Mutations in a nanobody designed against an opioid growth factor receptor-related protein

The target was an opioid growth factor receptor-related protein from Gammaproteobacteria, or possibly one domain of it: HFWLEHDHKYIQVLFPIDEGTKFNQHAPLVTQADREAFANSEELRIAHLKVLDLLLDFWGLQRDGCEISSLLELSPANHVWLKSHDHNQLRLTRAIRSLYLLGNEQIAANLCDFLVAAARETGMVSDKTVEYWRNALKG

The starting nanobody was: QVQLVESGGGLVQAGDSLRLSCAASGRSLLFKDLGWFRQAPGKERERVASIRSADDSTDYADSVKGRFTISRDNAKRTLYLQMNTLKPEDTAVYYCAATTFRGTTYWGQGTQVTVSS

The two are predicted to dock like this:
């Protein structure tokens, strides 16, 4: 998990989206052809989910089929993103968006639902972050 | 160890209103969906209303649309069912239910609602 915490560029390669960033204008961008390739290939979608499962573990979460949950009590100690500001909140936004674009819409929606419900239950995550998470499912 | 406890049931006349409450106590769990179910004598338990934790979106059985409103207060960990324009056919035991993100559903013990004509 050390590398996942400290390598900020890793997420951009593993979870490409349809927009670049000001810090890495060379990040891979998802095209319509990419969206169609993932939609038509269960193999590509499963490979994407294997990467997701590694990051979910780091984030204190798990996946069972399409369902996202936590085996651990909700806390900042168990969930690094459960605080007012944390770089992993943006990484979660990117993960939701990439999953949505690349043929795993239900998993993206379920991840978003868990995060927003946790934010509302605990009050520890800013409204702006919740808005970013929800907006990752739009378009 | 989560306990759901309903309250607010009773005997009322047709046309009256009643508000049910469901308080969650014990260990704090994150629920995905919360709802109200009912069971009349000799019938199967049926869903009345549900609400999603993430966005408070609601769903209602056709038989109660426009008359019943589900709502919740996160700070009080309480789920509500406002029942207006009650009919004798609404007579049932009403159950609170909450489902976790792991698929486990917790049920209350129920509260009796009786609507006389």
């Amino acid at each position: 998990h050390f590398w996942l915490e400290h390598d900020h560029k890793y997420i951009q390669v593993l979870f490409p989206i349809d927009e670049g960033t000001k810090f890495n204008q060379h990040a891979p961008l998802v095209t319509q052809a990419d969206r169609e390739a993932f939609a038509n290939s269960e193999e590509l979608r499963i490979a994407h989910l294997k990467v997701l499962d590694l990051l979910l573990d780091f984030w204190g979460l798990q996946r069972d089929g399409c369902e996202i949950s936590s085996l651990l009590e909700l806390s900042p100690a168990n969930h690094v993103w459960l605080k007012s500001h944390d770089h992993n909140q943006l990484r979660l936004t990117r993960a939701i968006r990439s999953l949505y674009l690349l043929g795993n819409e239900q998993i993206a929606a379920n991840l978003c639902d868990f995060l927003v419900a946790a934010a509302r239950e605990t009050g520890m995550v800013s409204d702006k972050t919740v808005e970013y998470w929800r907006n990752a499912l739009k378009g | 160890q989560v306990q759901l406890v309903e309250s607010g049931g009773g005997l009322v006349q047709a046309g009256d209103s009643l508000r049910l409450s469901c308080a969650a106590s014990g260990r704090s769990l994150l629920f995905k969906d919360l709802g109200w179910f009912r069971q009349a004598p000799g019938k199967e338990r049926e869903r009345v209303a549900s609400i999603r934790s993430a966005d408070d979106s609601t769903d209602y059985a056709d038989s109660v649309k426009g008359r019943f409103t589900i709502s919740r207060d996160n700070a009080k960990r309480t789920l509500y069912l406002q029942m207006n324009t009650l009919k004798p056919e609404d007579t049932a035991v009403y159950y609170c239910a909450a489902t976790t993100f792991r698929g486990t559903t917790y049920w209350g013990q129920g509260t009796q609602v009786t609507v006389s004509s």

Residues are numbered sequentially along each chain, not by an antibody scheme. All structures and changes in binding described here were predicted, and none was measured.

The site comprised a strand and loop from target Glu67 to Leu74, a helix face from Asp113 to Thr122, and nearby Arg134. Target Leu74, Phe114, Ala117 and Ala118 formed a nonpolar patch, bordered by Asp113, Arg120 and Glu121.

The first design changed binder Phe31 to Trp in CDR1, where the phenylalanine had no steady target contact. It scored above the start and was carried forward. The tryptophan only grazed target Ala117, so the contacts offered little explanation.

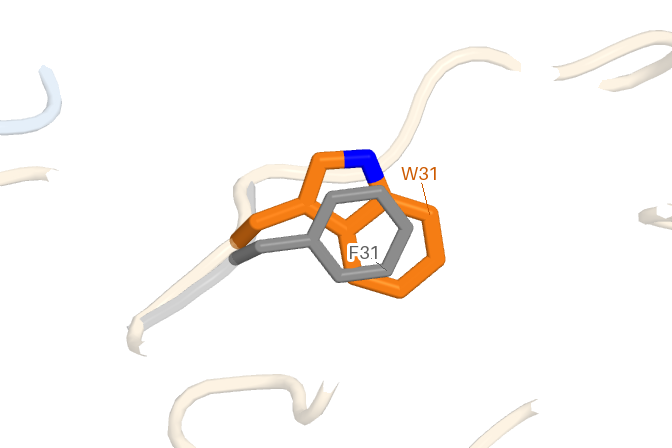
Phe31 to Trp, with the old side chain gray and the new one orange; target residues, blue in close-ups, are too distant to appear here. The close-ups each come from a single predicted structure, whose polar contacts are dashed; a bond that most other predictions lack is treated as absent in the text.

In CDR2, binder Asp56, which formed a salt bridge with target Arg120, was changed to Tyr. The mutation was predicted to weaken binding and was dropped. The ring lay against Arg120, but probably could not make up for the lost charge pair. The hydrogen bond from the backbone of binder Ser53 to Arg120 also disappeared.

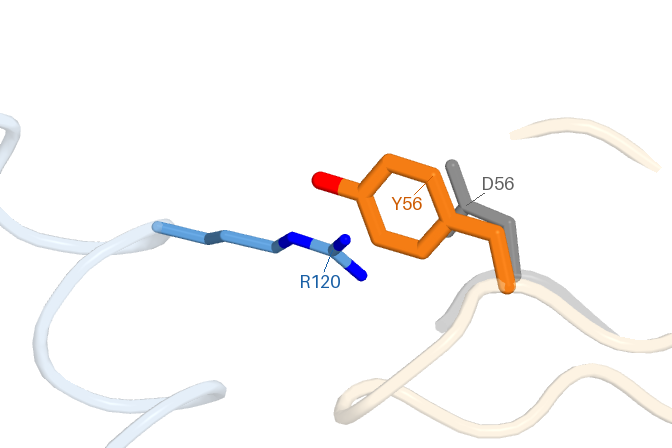
Asp56 to Tyr, with target Arg120.

Binder Ser53 to Asp altered the residue making that backbone bond. This design scored far below the best design so far. The bond survived, while binder Arg72 now lay close to the like charge of target Arg120. That repulsion may have contributed, or the position may simply have had little room for more than serine.

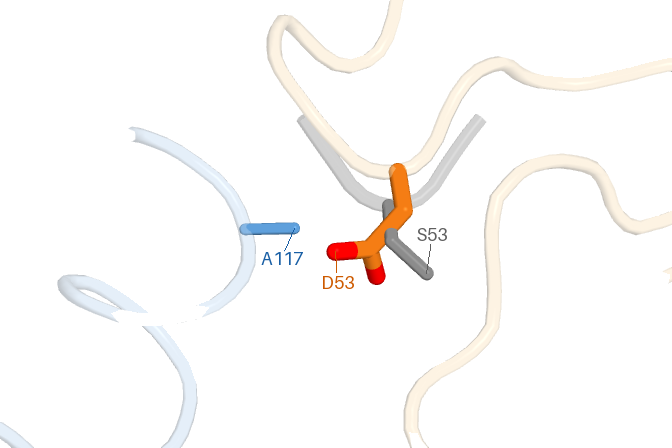
Ser53 to Asp, with target Ala117.

The next design combined binder Asp33 to Leu, Ser53 to Trp and Asp55 to Gly. Asp33 had no steady contact, Ser53 bonded to target Arg120, and Asp55 brushed target Arg134. Together they were predicted to weaken binding greatly. Leu33 found no partner, Gly55 grazed Arg120, and both Trp53 and binder Ala54 rested on target Ala117. Arg120 lost its bonds to binder positions 53 and 56 and again had Arg72 nearby, a plausible cause that could not be assigned to one mutation.

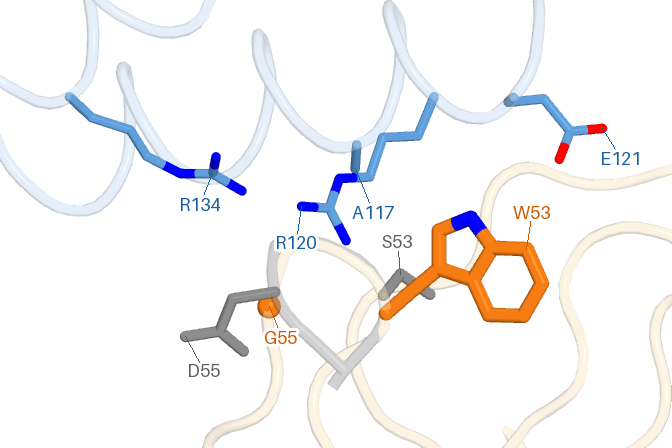
Ser53 to Trp and Asp55 to Gly, with target Ala117, Arg120, Glu121 and Arg134.

Binder Asp56 to Glu lengthened the acid paired with target Arg120. It scored below the best design so far. The salt bridge remained, but the backbone bond from binder Ser53 was lost, as it had been with tyrosine. Charge alone was apparently insufficient, and the shorter aspartate may have held Arg120 where both interactions could form.

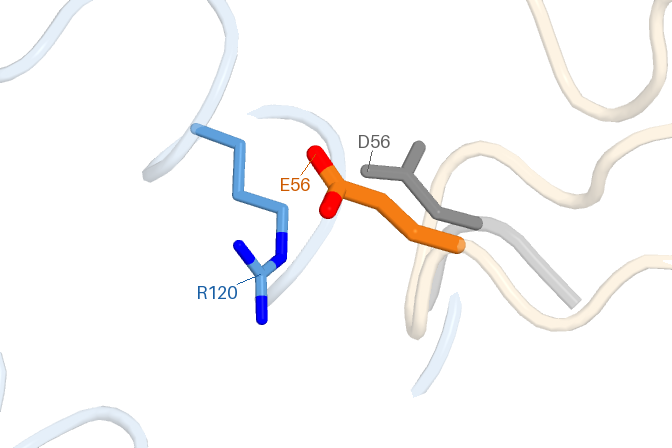
Asp56 to Glu, with target Arg120.

Binder Arg52, the salt-bridge partner of target Asp113, was then changed to Leu. Binding was predicted to weaken. Leucine made no lasting contact with the target, so the design probably gave up a charge pair for nothing in return.

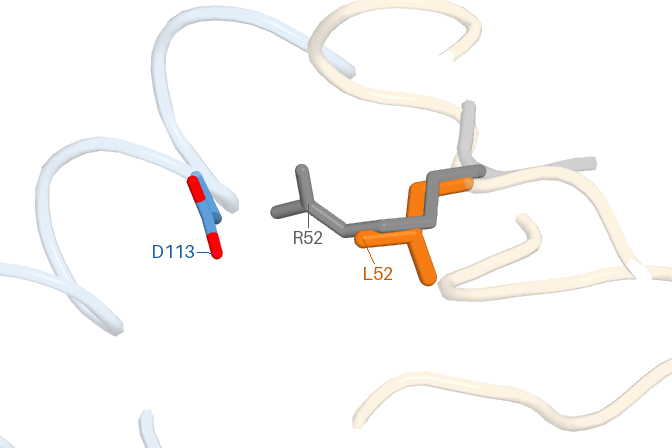
Arg52 to Leu, with target Asp113.

Binder Leu30 to Val, Arg52 to Phe and Ala54 to Asp were made together. Leu30 covered the target's nonpolar patch and Glu121, Arg52 paired with target Asp113, and Ala54 lay against target Asp113 and Val116 with its backbone bonded to Arg134. The design scored far below the best design so far. It could not be placed reliably on the target, so there were no contacts to explain the loss.

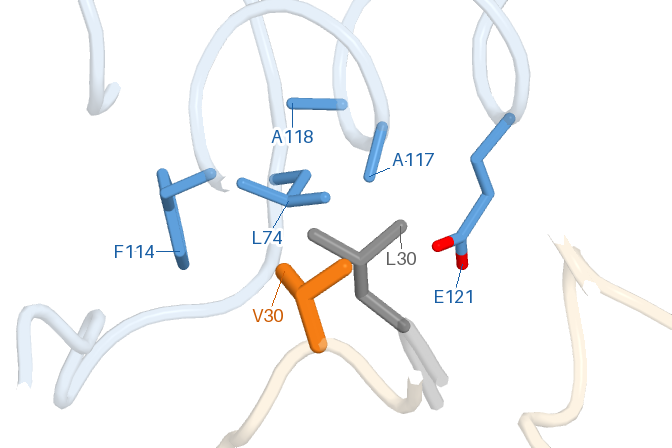
Leu30 to Val, with target Leu74, Phe114, Ala117, Ala118 and Glu121.

Binder Leu30 to Ala shortened the side chain touching target Leu74, Phe114, Ala117, Ala118 and Glu121. This was predicted to strengthen binding, and Ala30 joined Trp31 in the best design so far. Alanine kept only Leu74, Phe114 and Ala118, but binder Ser28 gained a backbone-to-backbone hydrogen bond with Leu74. Binder Ser53 also met target Ala117, and framework Asn74 met target Arg120. The smaller residue probably let the nanobody settle closer.

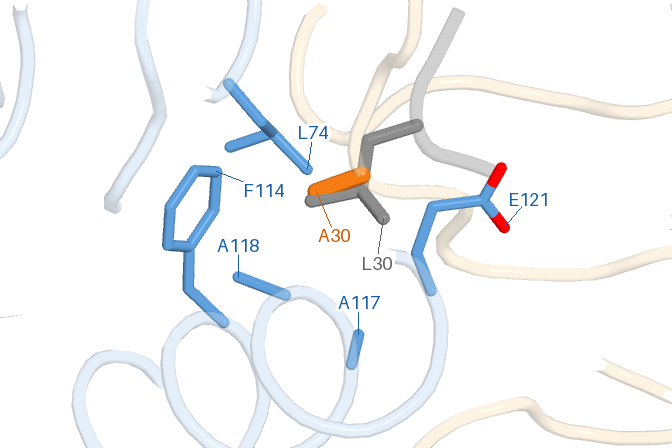
Leu30 to Ala, with target Leu74, Phe114, Ala117, Ala118 and Glu121.

Another design made binder Ala30 to Leu, Trp31 to Phe and Ala54 to Val. Ala30 sat on the nonpolar patch, Trp31 grazed target Ala117 and Glu121, and Ala54 touched target Asp113 and bonded to Arg134. It scored below the best design so far. Leu30 regained its wider contacts, Phe31 had none, and Val54 added target Val116. Binder Asn74 shifted from target Arg120 to Glu121, binder Ser53 left Ala117, and binder Arg77 lost a salt bridge to Glu121. Undoing two favorable mutations could account for this, leaving the effect of valine unknown.

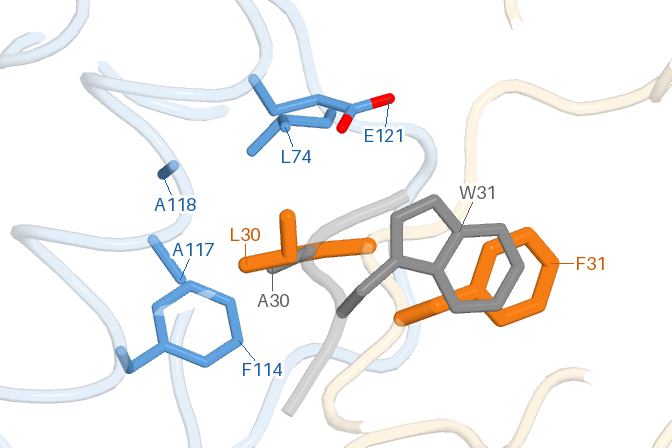
Ala30 to Leu and Trp31 to Phe, with target Leu74, Phe114, Ala117, Ala118 and Glu121.

Binder Ser28 to Thr, Asp55 to Ser and Arg102 to His came next. Ser28 bonded to the backbone of target Leu74, Asp55 brushed target Arg120 and Arg134, and Arg102 in CDR3 lay on target Ser69 and Leu71, hydrogen bonding to the former. The combination scored above the best design so far, and all three were kept. Thr28 retained its bond, rested against Leu74 and added a backbone hydrogen bond to target Glu73. Ser55 grazed Arg120, and His102 kept only Leu71. Binder Ala54 gained target Val116, while binder Arg52 lost its salt bridge and Ser53 left target Ala117. A closer fit along the target loop was a plausible reason, although no mutation was tested alone.

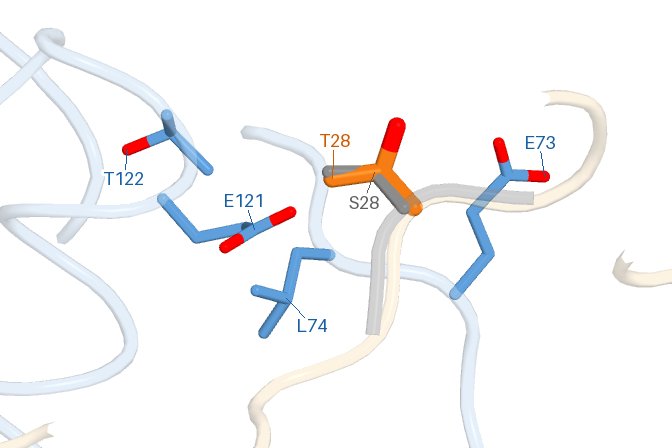
Ser28 to Thr, with target Glu73, Leu74, Glu121 and Thr122.

Binder Ala30, resting on target Leu74, Phe114 and Ala118, was changed to Val. The prediction was weaker binding. Valine added target Ala117, and binder Asn74 gained a hydrogen bond to the backbone of target Arg120. As with leucine, touching more did not help, which suggested that bulk here hindered a close fit.

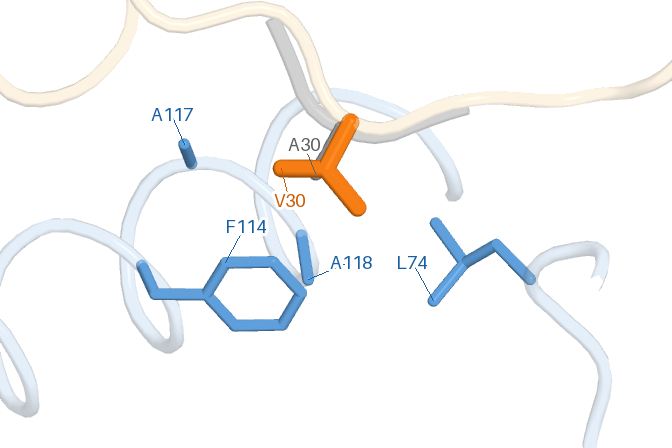
Ala30 to Val, with target Leu74, Phe114, Ala117 and Ala118.

Binder Phe101 to Gly replaced a ring lying against target Ser69, Asp113, Phe114 and Ala117. The design scored far below the best design so far. Glycine only skimmed target Glu67, Ile68 and Ser69, and binder His102 gained contact with Ser69. The ring had probably supplied important buried surface between strand and helix, and glycine may also have loosened CDR3.

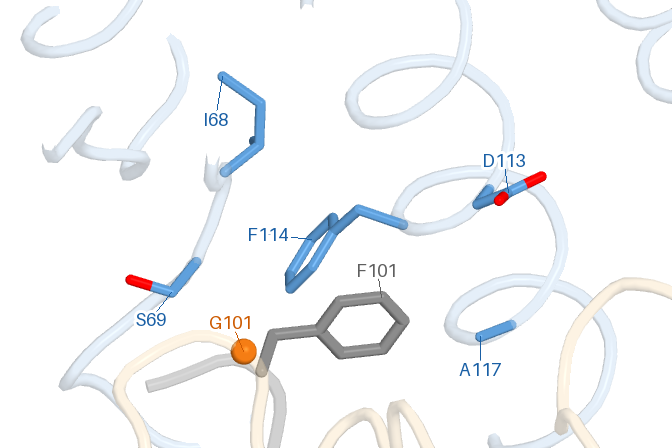
Phe101 to Gly, with target Ile68, Ser69, Asp113, Phe114 and Ala117.

Binder Ala54 to Asp was combined with Phe101 to Tyr and His102 to Arg. Ala54 touched target Asp113 and Val116 and bonded to Arg120 and Arg134, Phe101 spanned strand and helix, and His102 lay on target Leu71. Binding was predicted to weaken sharply, and no dependable bound structure emerged. Both designs containing Asp54 ended this way, hinting at repulsion from Asp113, but neither isolated that mutation.

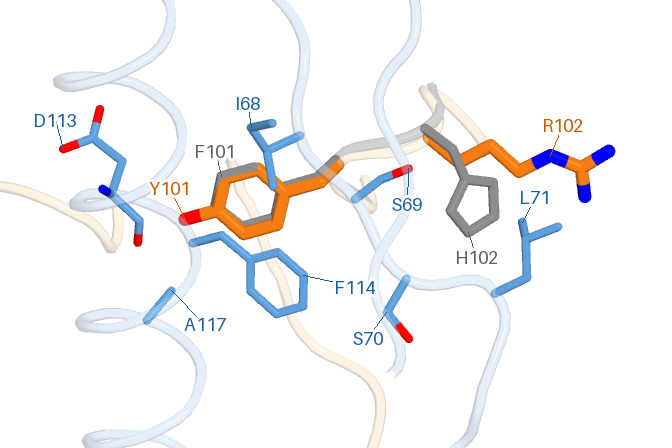
Phe101 to Tyr and His102 to Arg, laid onto the earlier design's pose, with target Ile68 to Leu71, Asp113, Phe114 and Ala117.

A further design made binder Arg27 to Lys, Leu29 to Tyr and Ser55 to Gln. Arg27 bonded to the backbone of target Leu71 and lay on Glu73, Leu29 brushed the target loop and Glu121, and Ser55 grazed target Arg120. It scored about level with the best design so far and was not kept. Lys27 retained only Glu73, Tyr29 rested on target Leu72 and Glu73, and Gln55 hydrogen bonded to target Asp113. Elsewhere, new hydrogen bonds to the target backbone came with losses that included the salt bridge from binder Arg77. Gains and losses may have cancelled.

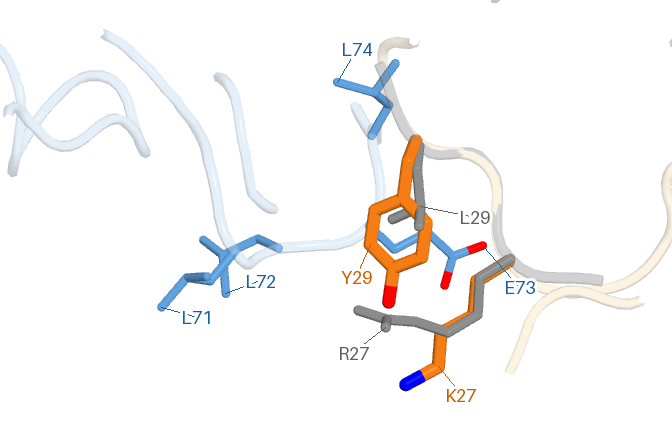
Leu29 to Tyr and Arg27 to Lys, with target Leu71, Leu72, Glu73 and Leu74.

Binder Ser53, whose backbone bonded to target Arg120, was changed to Arg. This was predicted to weaken binding greatly, and the nanobody's placement became uncertain. Since aspartate had also fared badly, limited space seemed a likelier shared cause than the sign of the charge.

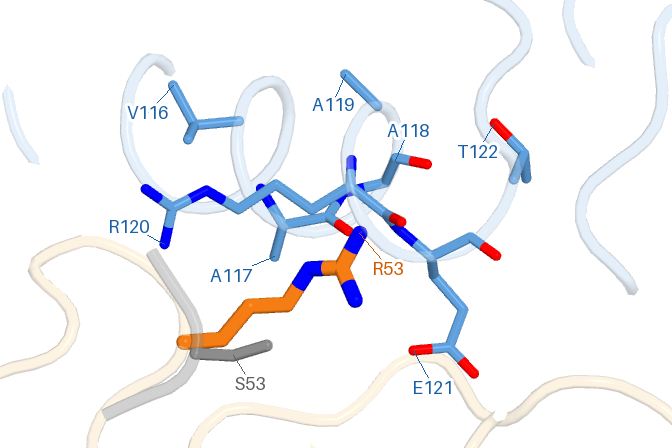
Ser53 to Arg, laid onto the earlier design's pose, with target Val116 through Thr122.

Binder Leu29 to Val changed a residue in light contact with target Leu72, Glu73, Leu74 and Glu121. Predicted binding was essentially unchanged, and the mutation was not kept. Valine still brushed Leu74 and Glu121, though binder Ala30 lost contact with Leu74. Position 29 appeared to be peripheral.

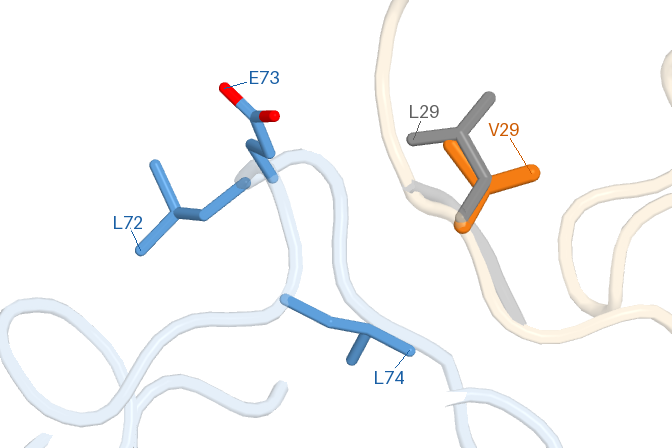
Leu29 to Val, with target Leu72, Glu73 and Leu74.

The best design overall carried Ser28 to Thr, Leu30 to Ala, Phe31 to Trp, Asp55 to Ser and Arg102 to His. It scored far above the start, with a confidently predicted interface. Its sequence was: QVQLVESGGGLVQAGDSLRLSCAASGRTLAWKDLGWFRQAPGKERERVASIRSASDSTDYADSVKGRFTISRDNAKRTLYLQMNTLKPEDTAVYYCAATTFHGTTYWGQGTQVTVSS

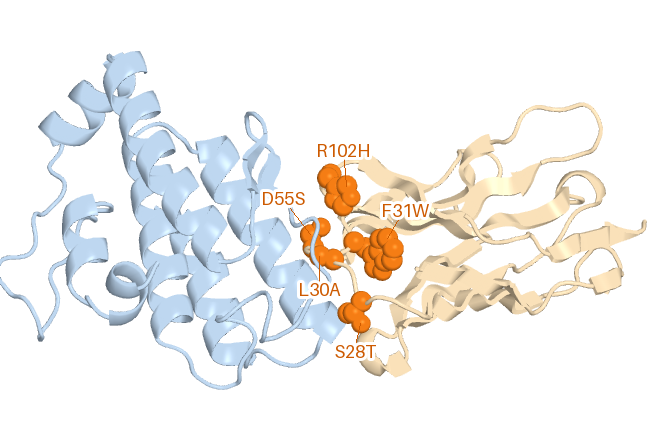
The final complex, with the target pale blue, the binder pale orange and the side chains that differ from the start as orange spheres.

The predictions favored a binder with a small alanine at position 30 over the target's nonpolar patch, the backbone of residue 28 bonded to the target loop, and the ring of Phe101 between strand and helix. They preferred Trp to Phe at binder position 31, for unclear reasons. Around target Arg120, they favored the short acid Asp56 and the small Ser53, with Ala54 adding backbone bonds. In the best model, binder Lys32 paired with target Glu67, and framework Arg72 and Arg77 with target Glu121. Binder Arg52 was preferred to Leu, although its salt bridge was absent from that model, and binder positions 29, 55 and 102 appeared more tolerant. The predictions argued against enlarging binder residues 30 or 53, lengthening Asp56, removing the ring at 101 and, less certainly, placing an acid at 54.